# Reshaping a minibinder against a DUF4303 protein

The target is a DUF4303 domain-containing protein from Pseudomonadota, possibly one domain of it: MPPTPSPPATPWDAFLAATGLEALLRELTLHTLAEARRTWPGAPAGFAFNCSAAWGDVHISLASDPARAAMEPPDWEHECAEAELPASAVLWRARYEPVRERYEAERVQHASYPEGFLGTLRHLLARMEREGVFADAPGIRLLVTEVDADTAVEEAALAQVRRNLGLLA

The starting binder has 66 residues: MKSVDYFANDLFARYEPNADDKSERGREFREYVIRQLKRYIKKYERNGDDPEALEELKAMLKEAES

The two are predicted to dock like this:
Amino acid sequence: MPPTPSPPATPWDAFLAATGLEALLRELTLHTLAEARRTWPGAPAGFAFNCSAAWGDVHISLASDPARAAMEPPDWEHECAEAELPASAVLWRARYEPVRERYEAERVQHASYPEGFLGTLRHLLARMEREGVFADAPGIRLLVTEVDADTAVEEAALAQVRRNLGLLA
Amino acid sequence: MKSVDYFANDLFARYEPNADDKSERGREFREYVIRQLKRYIKKYERNGDDPEALEELKAMLKEAES
Repeated sequence: MPPTPSPPATPWDAFLAATGLEALLRELTLHTLAEARRTWPGAPAGFAFNCSAAWGDVHISLASDPARAAMEPPDWEHECAEAELPASAVLWRARYEPVRERYEAERVQHASYPEGFLGTLRHLLARMEREGVFADAPGIRLLVTEVDADTAVEEAALAQVRRNLGLLA
Repeated sequence: MKSVDYFANDLFARYEPNADDKSERGREFREYVIRQLKRYIKKYERNGDDPEALEELKAMLKEAES
């Protein structure tokens, strides 16, 4: 039998391949976390990709302690840490904004983009956890969230990705 | 710069050149901007520590709603 051809790339797979979105966001996030560590005392108690899949907005939200981390990310001290941190703000504007603009333009032709966007953020966050990015912050609360979304649903979606990567029993 | 200053200013800068866009997409973005400005106005009213920024946010909202 001939080898089975690879499944055709979805429009979202093509977007990822063209932009390198997951690798780009990983690089930008690591830069921002390093700048945050130099700028603010202590390890964070909460980290969120706080986003809008309708428009391709992504922000790094950070909570300073467990009481704050128990609230929703828009109520954390650093709702948009990447914009508060001066080197990160320059880098995110230069490197992420062109990708966000492309996402926004192409999304009108591809109804599946918002689901793909959220899935990529969840996969990236779980990968970073597995890779030890948050090892110096034991107990950190990790989220991928949208304003006005049901937090329980969002936490379940992330938990499933973490299970798929072997991070939960 | 506080996160709220950045996000509000970024959204308004994206909105303003397209304020006359009457398509469904333009209306969706305008409503998104209005919703976020209202949220930030509520946060600044609760905190009370920057009345000049609060007035700027209110002016942005008035323009977006007009």

The site on the target spans strand residues Asp57 and His59, loop residues Trp55, Glu79, Cys80 and Val147, and helical residues including Ala83, Glu84, Glu104 and Val108. The binder meets it mainly with its first two helices.

All structures and binding effects here come from computation, not experiment. Each step makes one or two replacements in the incumbent, the best design so far, and is compared with it.

## Phe29Val + Arg39Met

In binder helix 2, Phe29 rests on target Trp55, while Arg39 touches target Pro74 and Val147 and forms a salt bridge with Glu79. Can valine and methionine stand in?

Predicted affinity is far lower, and the binder cannot be placed reliably. Losing both an aromatic ring and a charge pair is a plausible cause, though their shares are unknown.

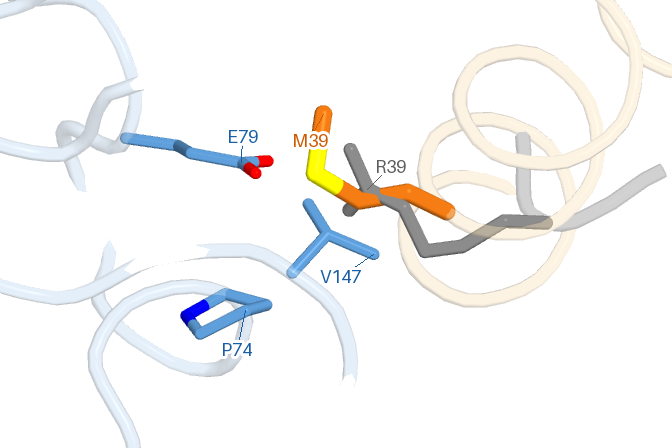
Arg39Met near target Pro74, Glu79 and Val147, with the old side chain gray, the new one orange and target residues blue. These views use one predicted model apiece and draw its polar contacts as dashes; the description keeps to bonds found in a majority of the models.

## Phe7Tyr + Phe29Tyr

Binder Phe7, in helix 1, lies against target His59 and Cys80, and Phe29 against target Trp55. What does a hydroxyl on each ring do?

It leaves predicted affinity lower. Both tyrosines keep those partners but gain no hydrogen bond, so one or both hydroxyls may be shedding water without compensation.

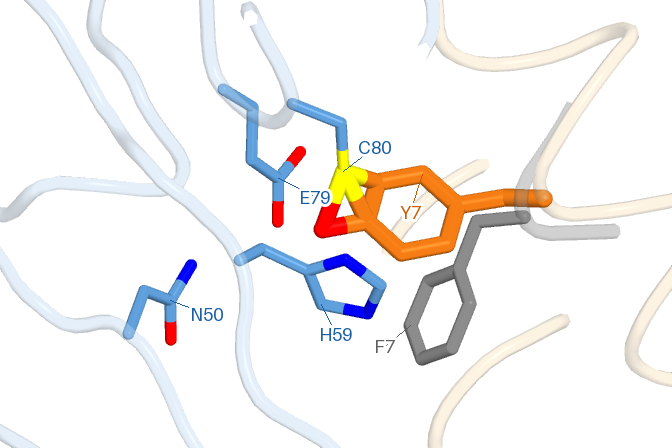
Phe7Tyr beside target His59 and Cys80.

## Ser3Ala + Arg14Thr

Ser3, in the binder's opening loop, hydrogen-bonds to target Glu84 and the Cys80 backbone. Arg14, in helix 1, pairs with target Asp57 and leans on Arg100. How do alanine and threonine fare?

Predicted affinity is much lower, with no trustworthy pose. Polar links disappear at both ends of helix 1, and either loss could be responsible.

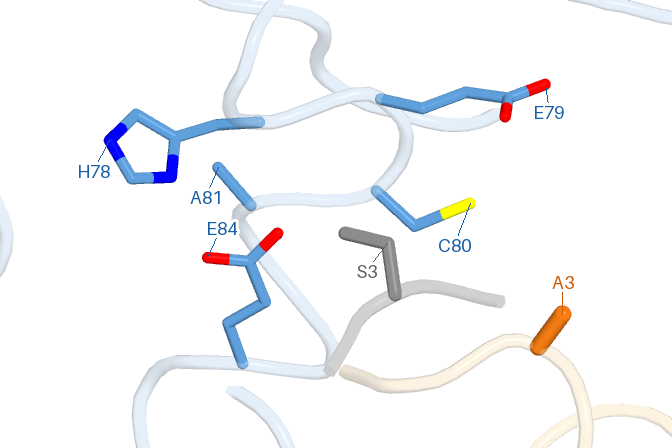
Ser3Ala, laid onto the incumbent's pose, near target Cys80 and Glu84.

## Ser3Ile

What if binder Ser3 alone changes, trading its hydrogen bonds to target Cys80 and Glu84 for a branched hydrocarbon?

The result is far lower predicted affinity. Isoleucine touches only Glu84, suggesting that nonpolar bulk is a poor fit beside this carboxylate.

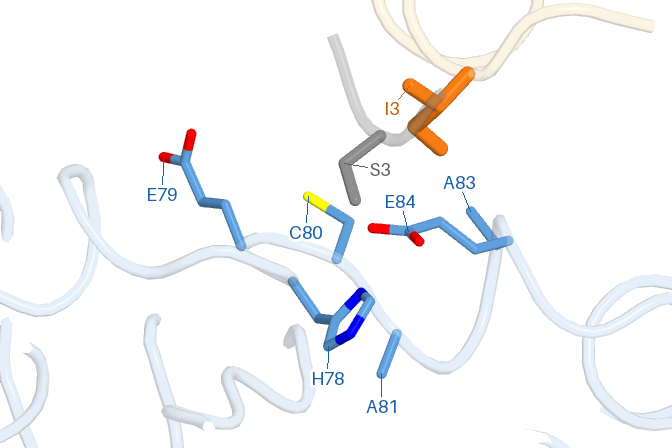
Ser3Ile near target Cys80 and Glu84.

## Pro17Ala

Pro17 sits in the loop after binder helix 1, with no lasting target contact. Does its rigid ring matter?

Predicted affinity is about the same, and the incumbent stays. Alanine also makes no contact, and although binder Arg39 slips off target Val147, the loop seems to tolerate either residue.

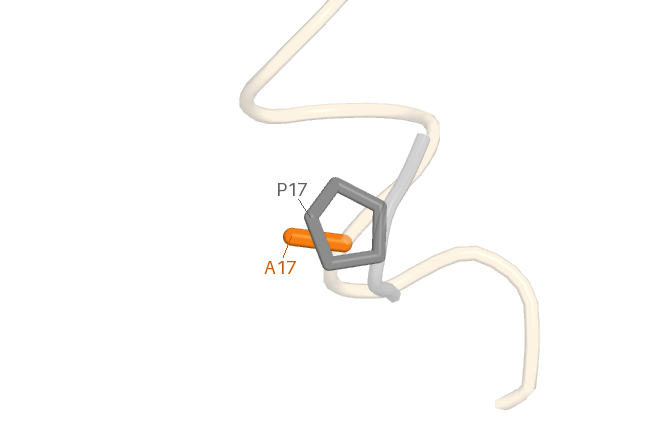
Pro17Ala, with no target residue close enough to draw.

## Arg25Leu

Arg25, in binder helix 2, lies against target Trp55 and Val108 and hydrogen-bonds to the Glu104 backbone. Is a purely nonpolar side chain enough?

With leucine, predicted affinity is lower. The packing survives but the hydrogen bond does not, which suggests that arginine's polar tip contributes alongside its hydrocarbon stem.

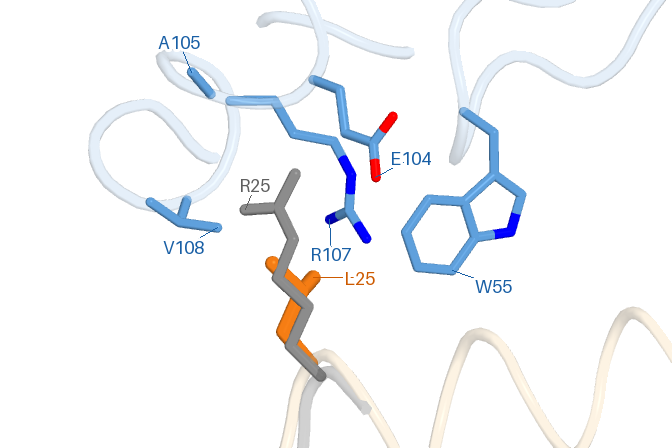
Arg25Leu among target Trp55, Glu104 and Val108.

## Tyr6Phe

Tyr6, in binder helix 1, touches target Ala83 and Arg93 and hydrogen-bonds to the latter. What is its hydroxyl worth?

Predicted affinity hardly moves, and the replacement is not kept. Phenylalanine retains only the Ala83 contact, so the link to Arg93 appears dispensable.

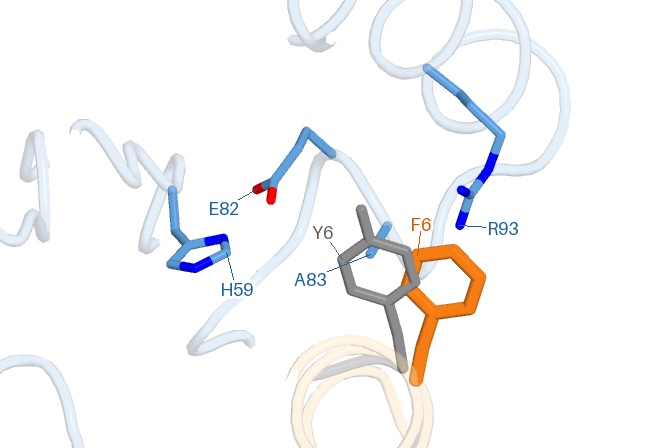
Tyr6Phe beside target Ala83 and Arg93.

## Tyr6Trp + Glu28Ile

Binder Tyr6 meets target Ala83 and Arg93, while Glu28, in helix 2, rests on target Trp55. What happens when both become more hydrophobic?

Predicted affinity is far lower, and the docking becomes uncertain. The larger ring may not fit, or isoleucine may be a poor substitute for glutamate; this pair cannot tell us which.

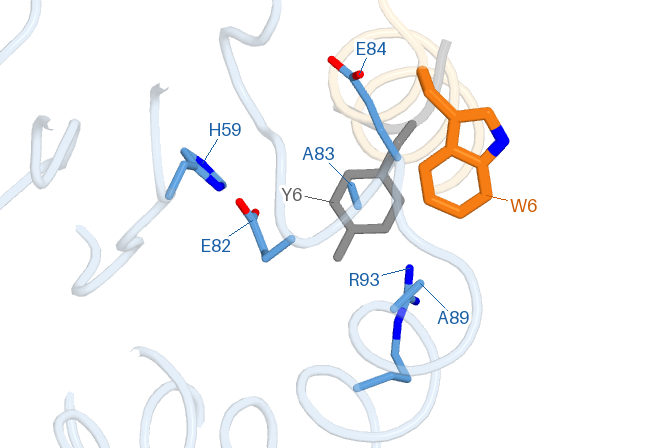
Tyr6Trp near target Ala83, Glu84 and Arg93.

## Glu56Lys

Glu56 belongs to binder helix 3 and has no regular partner on the target. Does reversing its charge register?

Predicted affinity is higher, and this design becomes the incumbent. Lysine makes no steady contact either, so the interface offers no direct explanation. A more positive binder may suit this acidic site, or the helix may be better stabilized.

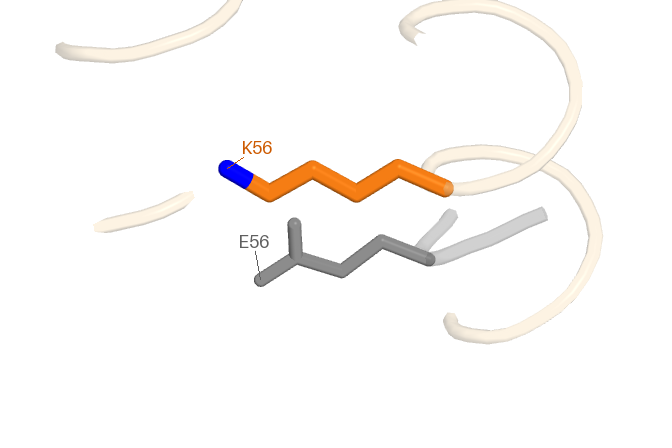
Glu56Lys, with no target residue within drawing range.

## Ser3Trp + Tyr40Met

Binder Ser3 bonds to target Cys80 and Glu84. Tyr40, in helix 2, now both touches and hydrogen-bonds to target Glu79. How do tryptophan and methionine compare?

Together they give lower predicted affinity. Trp3 lies against Glu79 and Cys80 and bonds to Glu79, but loses Glu84, while Met40 loses touch with the target. The new contacts apparently do not repay the old.

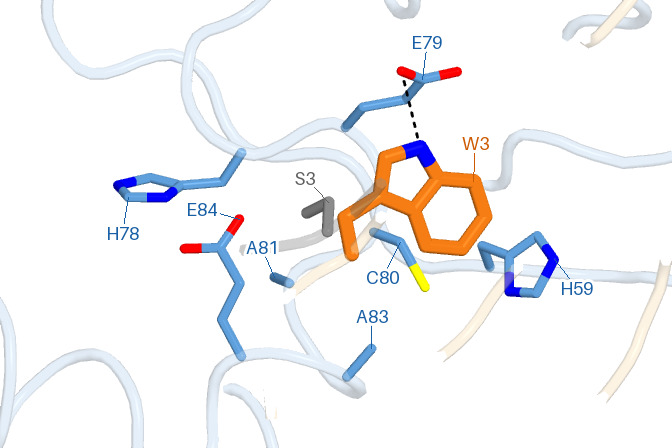
Ser3Trp near target Glu79, Cys80 and Glu84.

## Tyr6Arg

In the incumbent, binder Tyr6 rests on target Ala83. Can a long, charged side chain take its place?

Predicted affinity comes out lower. Arg6 gives up Ala83 and approaches target Arg93, which probably repels it. Binder Ser3 also loses its bond to the target's Cys80 backbone.

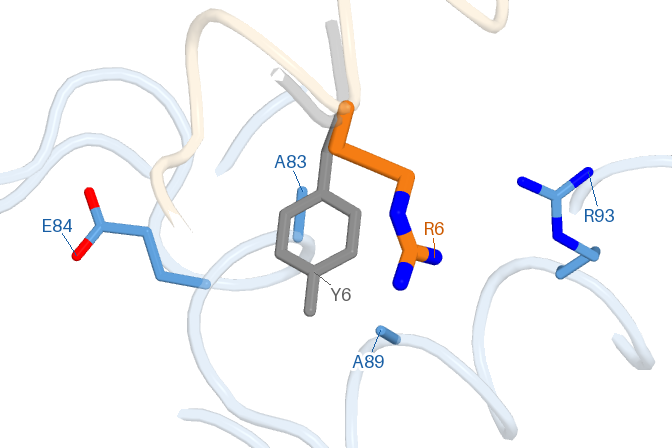
Tyr6Arg near target Ala83 and Arg93.

## Asp10Glu + Gln36Lys

Asp10, in binder helix 1, pairs with target Arg93 but lies near the like charges of Asp57 and Glu97. Gln36, in helix 2, grazes target Val147. What do longer side chains bring?

They bring lower predicted affinity. Glu10 keeps the salt bridge and clears both acids, and Lys36 settles on Val147. However, binder Arg39 loses target Glu79 and Val147, perhaps displaced by the nearby lysine.

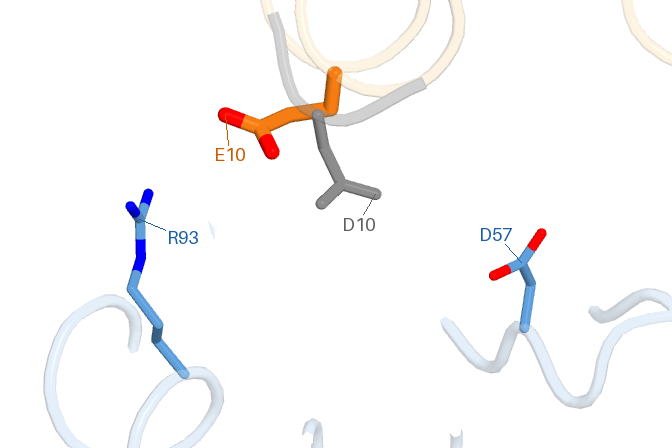
Asp10Glu with target Asp57 and Arg93.

## Glu28Asp

Binder Glu28 lies against target Trp55. Does it matter if the acid is one carbon shorter?

Predicted affinity is lower. Asp28 still reaches Trp55, but binder Arg25 leaves target Val108. Glutamate may support its neighbour better, and it is also more at home in a helix.

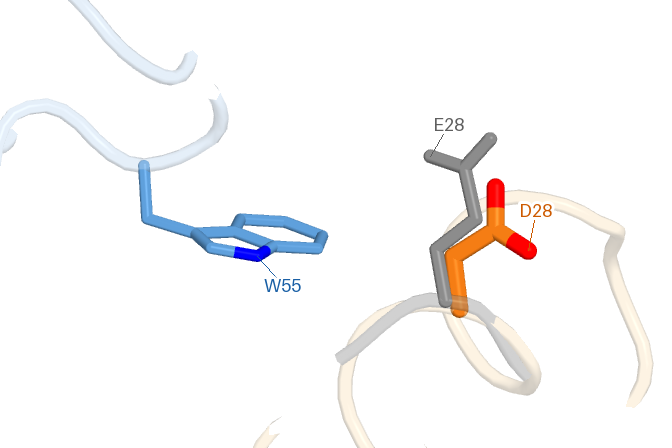
Glu28Asp beside target Trp55.

## Gln36Tyr + Arg46Asn

In binder helix 2, Gln36 brushes target Val147 and Arg46 forms a salt bridge with target Asp75. Where do tyrosine and asparagine leave the design?

Predicted affinity is essentially unchanged, so the incumbent holds. Tyr36 packs against Val147, and binder Phe7 and Glu28 gain contacts with target Asp57 and Arg107, respectively. Asn46 has no partner, and these gains and losses may cancel.

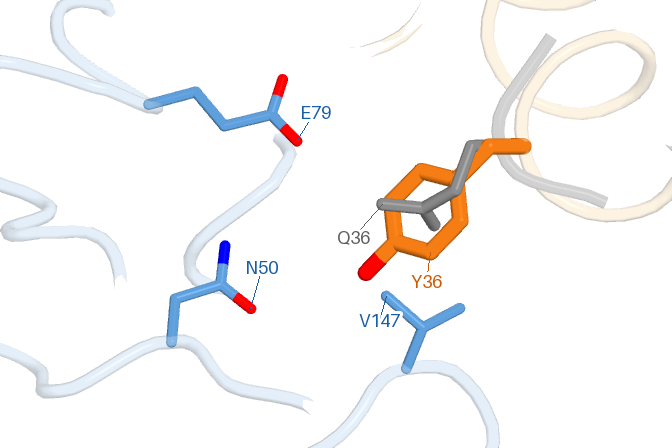
Gln36Tyr near target Glu79 and Val147.

## Gly26Ala + Tyr40Leu

In binder helix 2, Gly26 has no steady target contact, while Tyr40 touches and hydrogen-bonds to target Glu79. What follows from alanine and leucine here?

Higher predicted affinity follows, and both replacements join Lys56 in the new incumbent. The contacts do not explain it: Ala26 makes none, Leu40 only skims Glu79, and binder Ser3 loses its bonds to target Cys80 and Glu84. Both new residues favor helices, which could help, but neither can be credited alone.

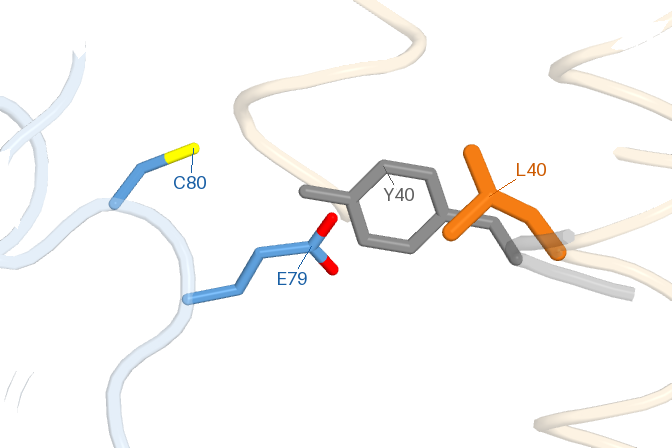
Tyr40Leu near target Glu79 and Cys80.

## Ser66Ala

Ser66 ends the binder chain and has no consistent contact with the target. Does removing its hydroxyl make a difference?

Predicted affinity is lower. Alanine is equally uninvolved at the interface, so the contacts give no reason for the drop.

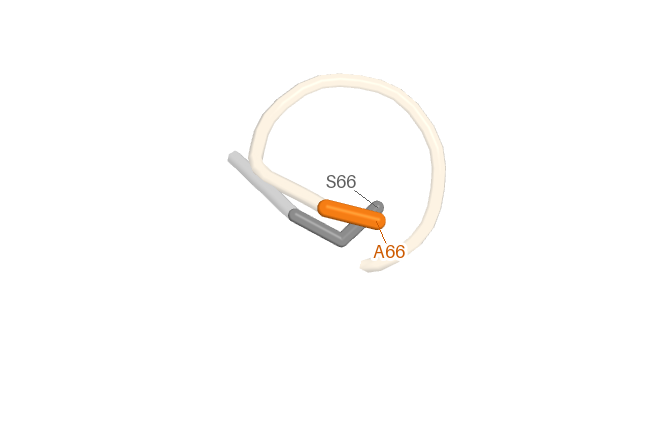
Ser66Ala, with no target residue near enough to show.

## Arg25Ser + Gln36His

Binder Arg25 now lies against target Trp55, Glu104 and Val108, holding Glu104 by a salt bridge and a backbone hydrogen bond. Gln36 rests on target Val147. Can serine and histidine serve?

Predicted affinity is much lower. Ser25 manages only a hydrogen bond to target Arg107, and His36 scarcely reaches Val147. The loss of arginine probably contributes, as with Arg25Leu, though histidine may add to it.

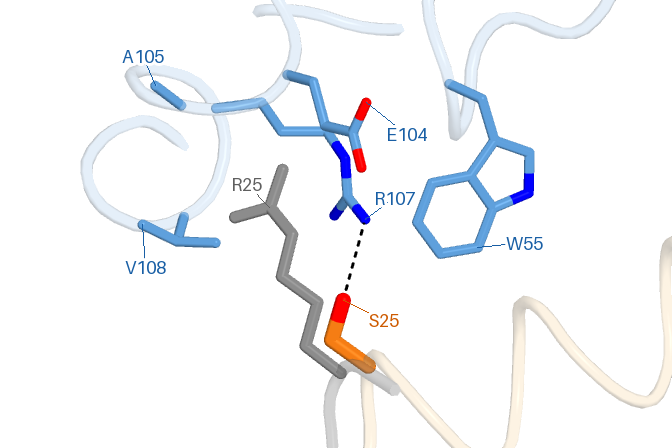
Arg25Ser near target Trp55, Glu104, Arg107 and Val108.

## Ala8Gly + Ser66Ala

Neither Ala8, in binder helix 1, nor the terminal Ser66 keeps contact with the target. What does trimming both do?

It yields far lower predicted affinity, a larger drop than with Ser66Ala alone. Neither new residue touches the target, but binder Tyr6 loses target Glu84 and Arg14 stops packing against target Arg100. Glycine may loosen the helix that carries them.

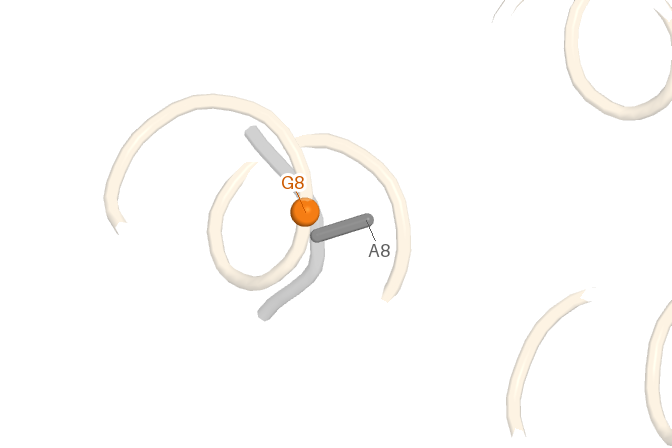
Ala8Gly, with no target residue close enough to appear.

## What this target wants from a binder

The best design carries Gly26Ala + Tyr40Leu + Glu56Lys, and its predicted affinity is far higher than at the start: MKSVDYFANDLFARYEPNADDKSERAREFREYVIRQLKRLIKKYERNGDDPEALEKLKAMLKEAES

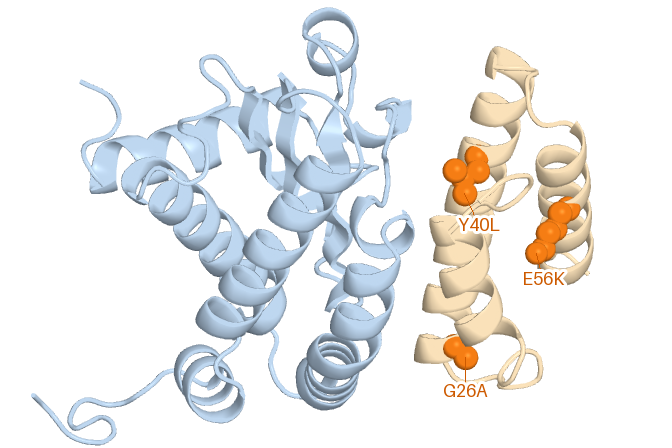
The final complex, target pale blue and binder pale orange, with side chains that differ from the start as orange spheres.

Its confidently modelled interface rests on largely original side chains. Around target Trp55, the predictions favor binder Arg25, with its long stem and polar tip, and Glu28, alongside aromatic Phe29 and Tyr32. On helix 1 they favor tyrosine or phenylalanine at position 6 against target Ala83, with Phe7 retained against target His59 and Cys80.

Positive side chains meet the target's acids: binder Arg14 pairs with Asp57, Arg39 and Lys43 with Glu79, and Arg46 with Asp75. None of these is tested alone, so their individual worth is uncertain.

The predictions discourage bulky nonpolar residues at binder position 3, arginine at 6, aspartate at 28, tyrosines at both 7 and 29, glycine at 8 and, for unclear reasons, alanine at 66. Away from direct contact, they favor Lys56 and the combination of Ala26 with Leu40.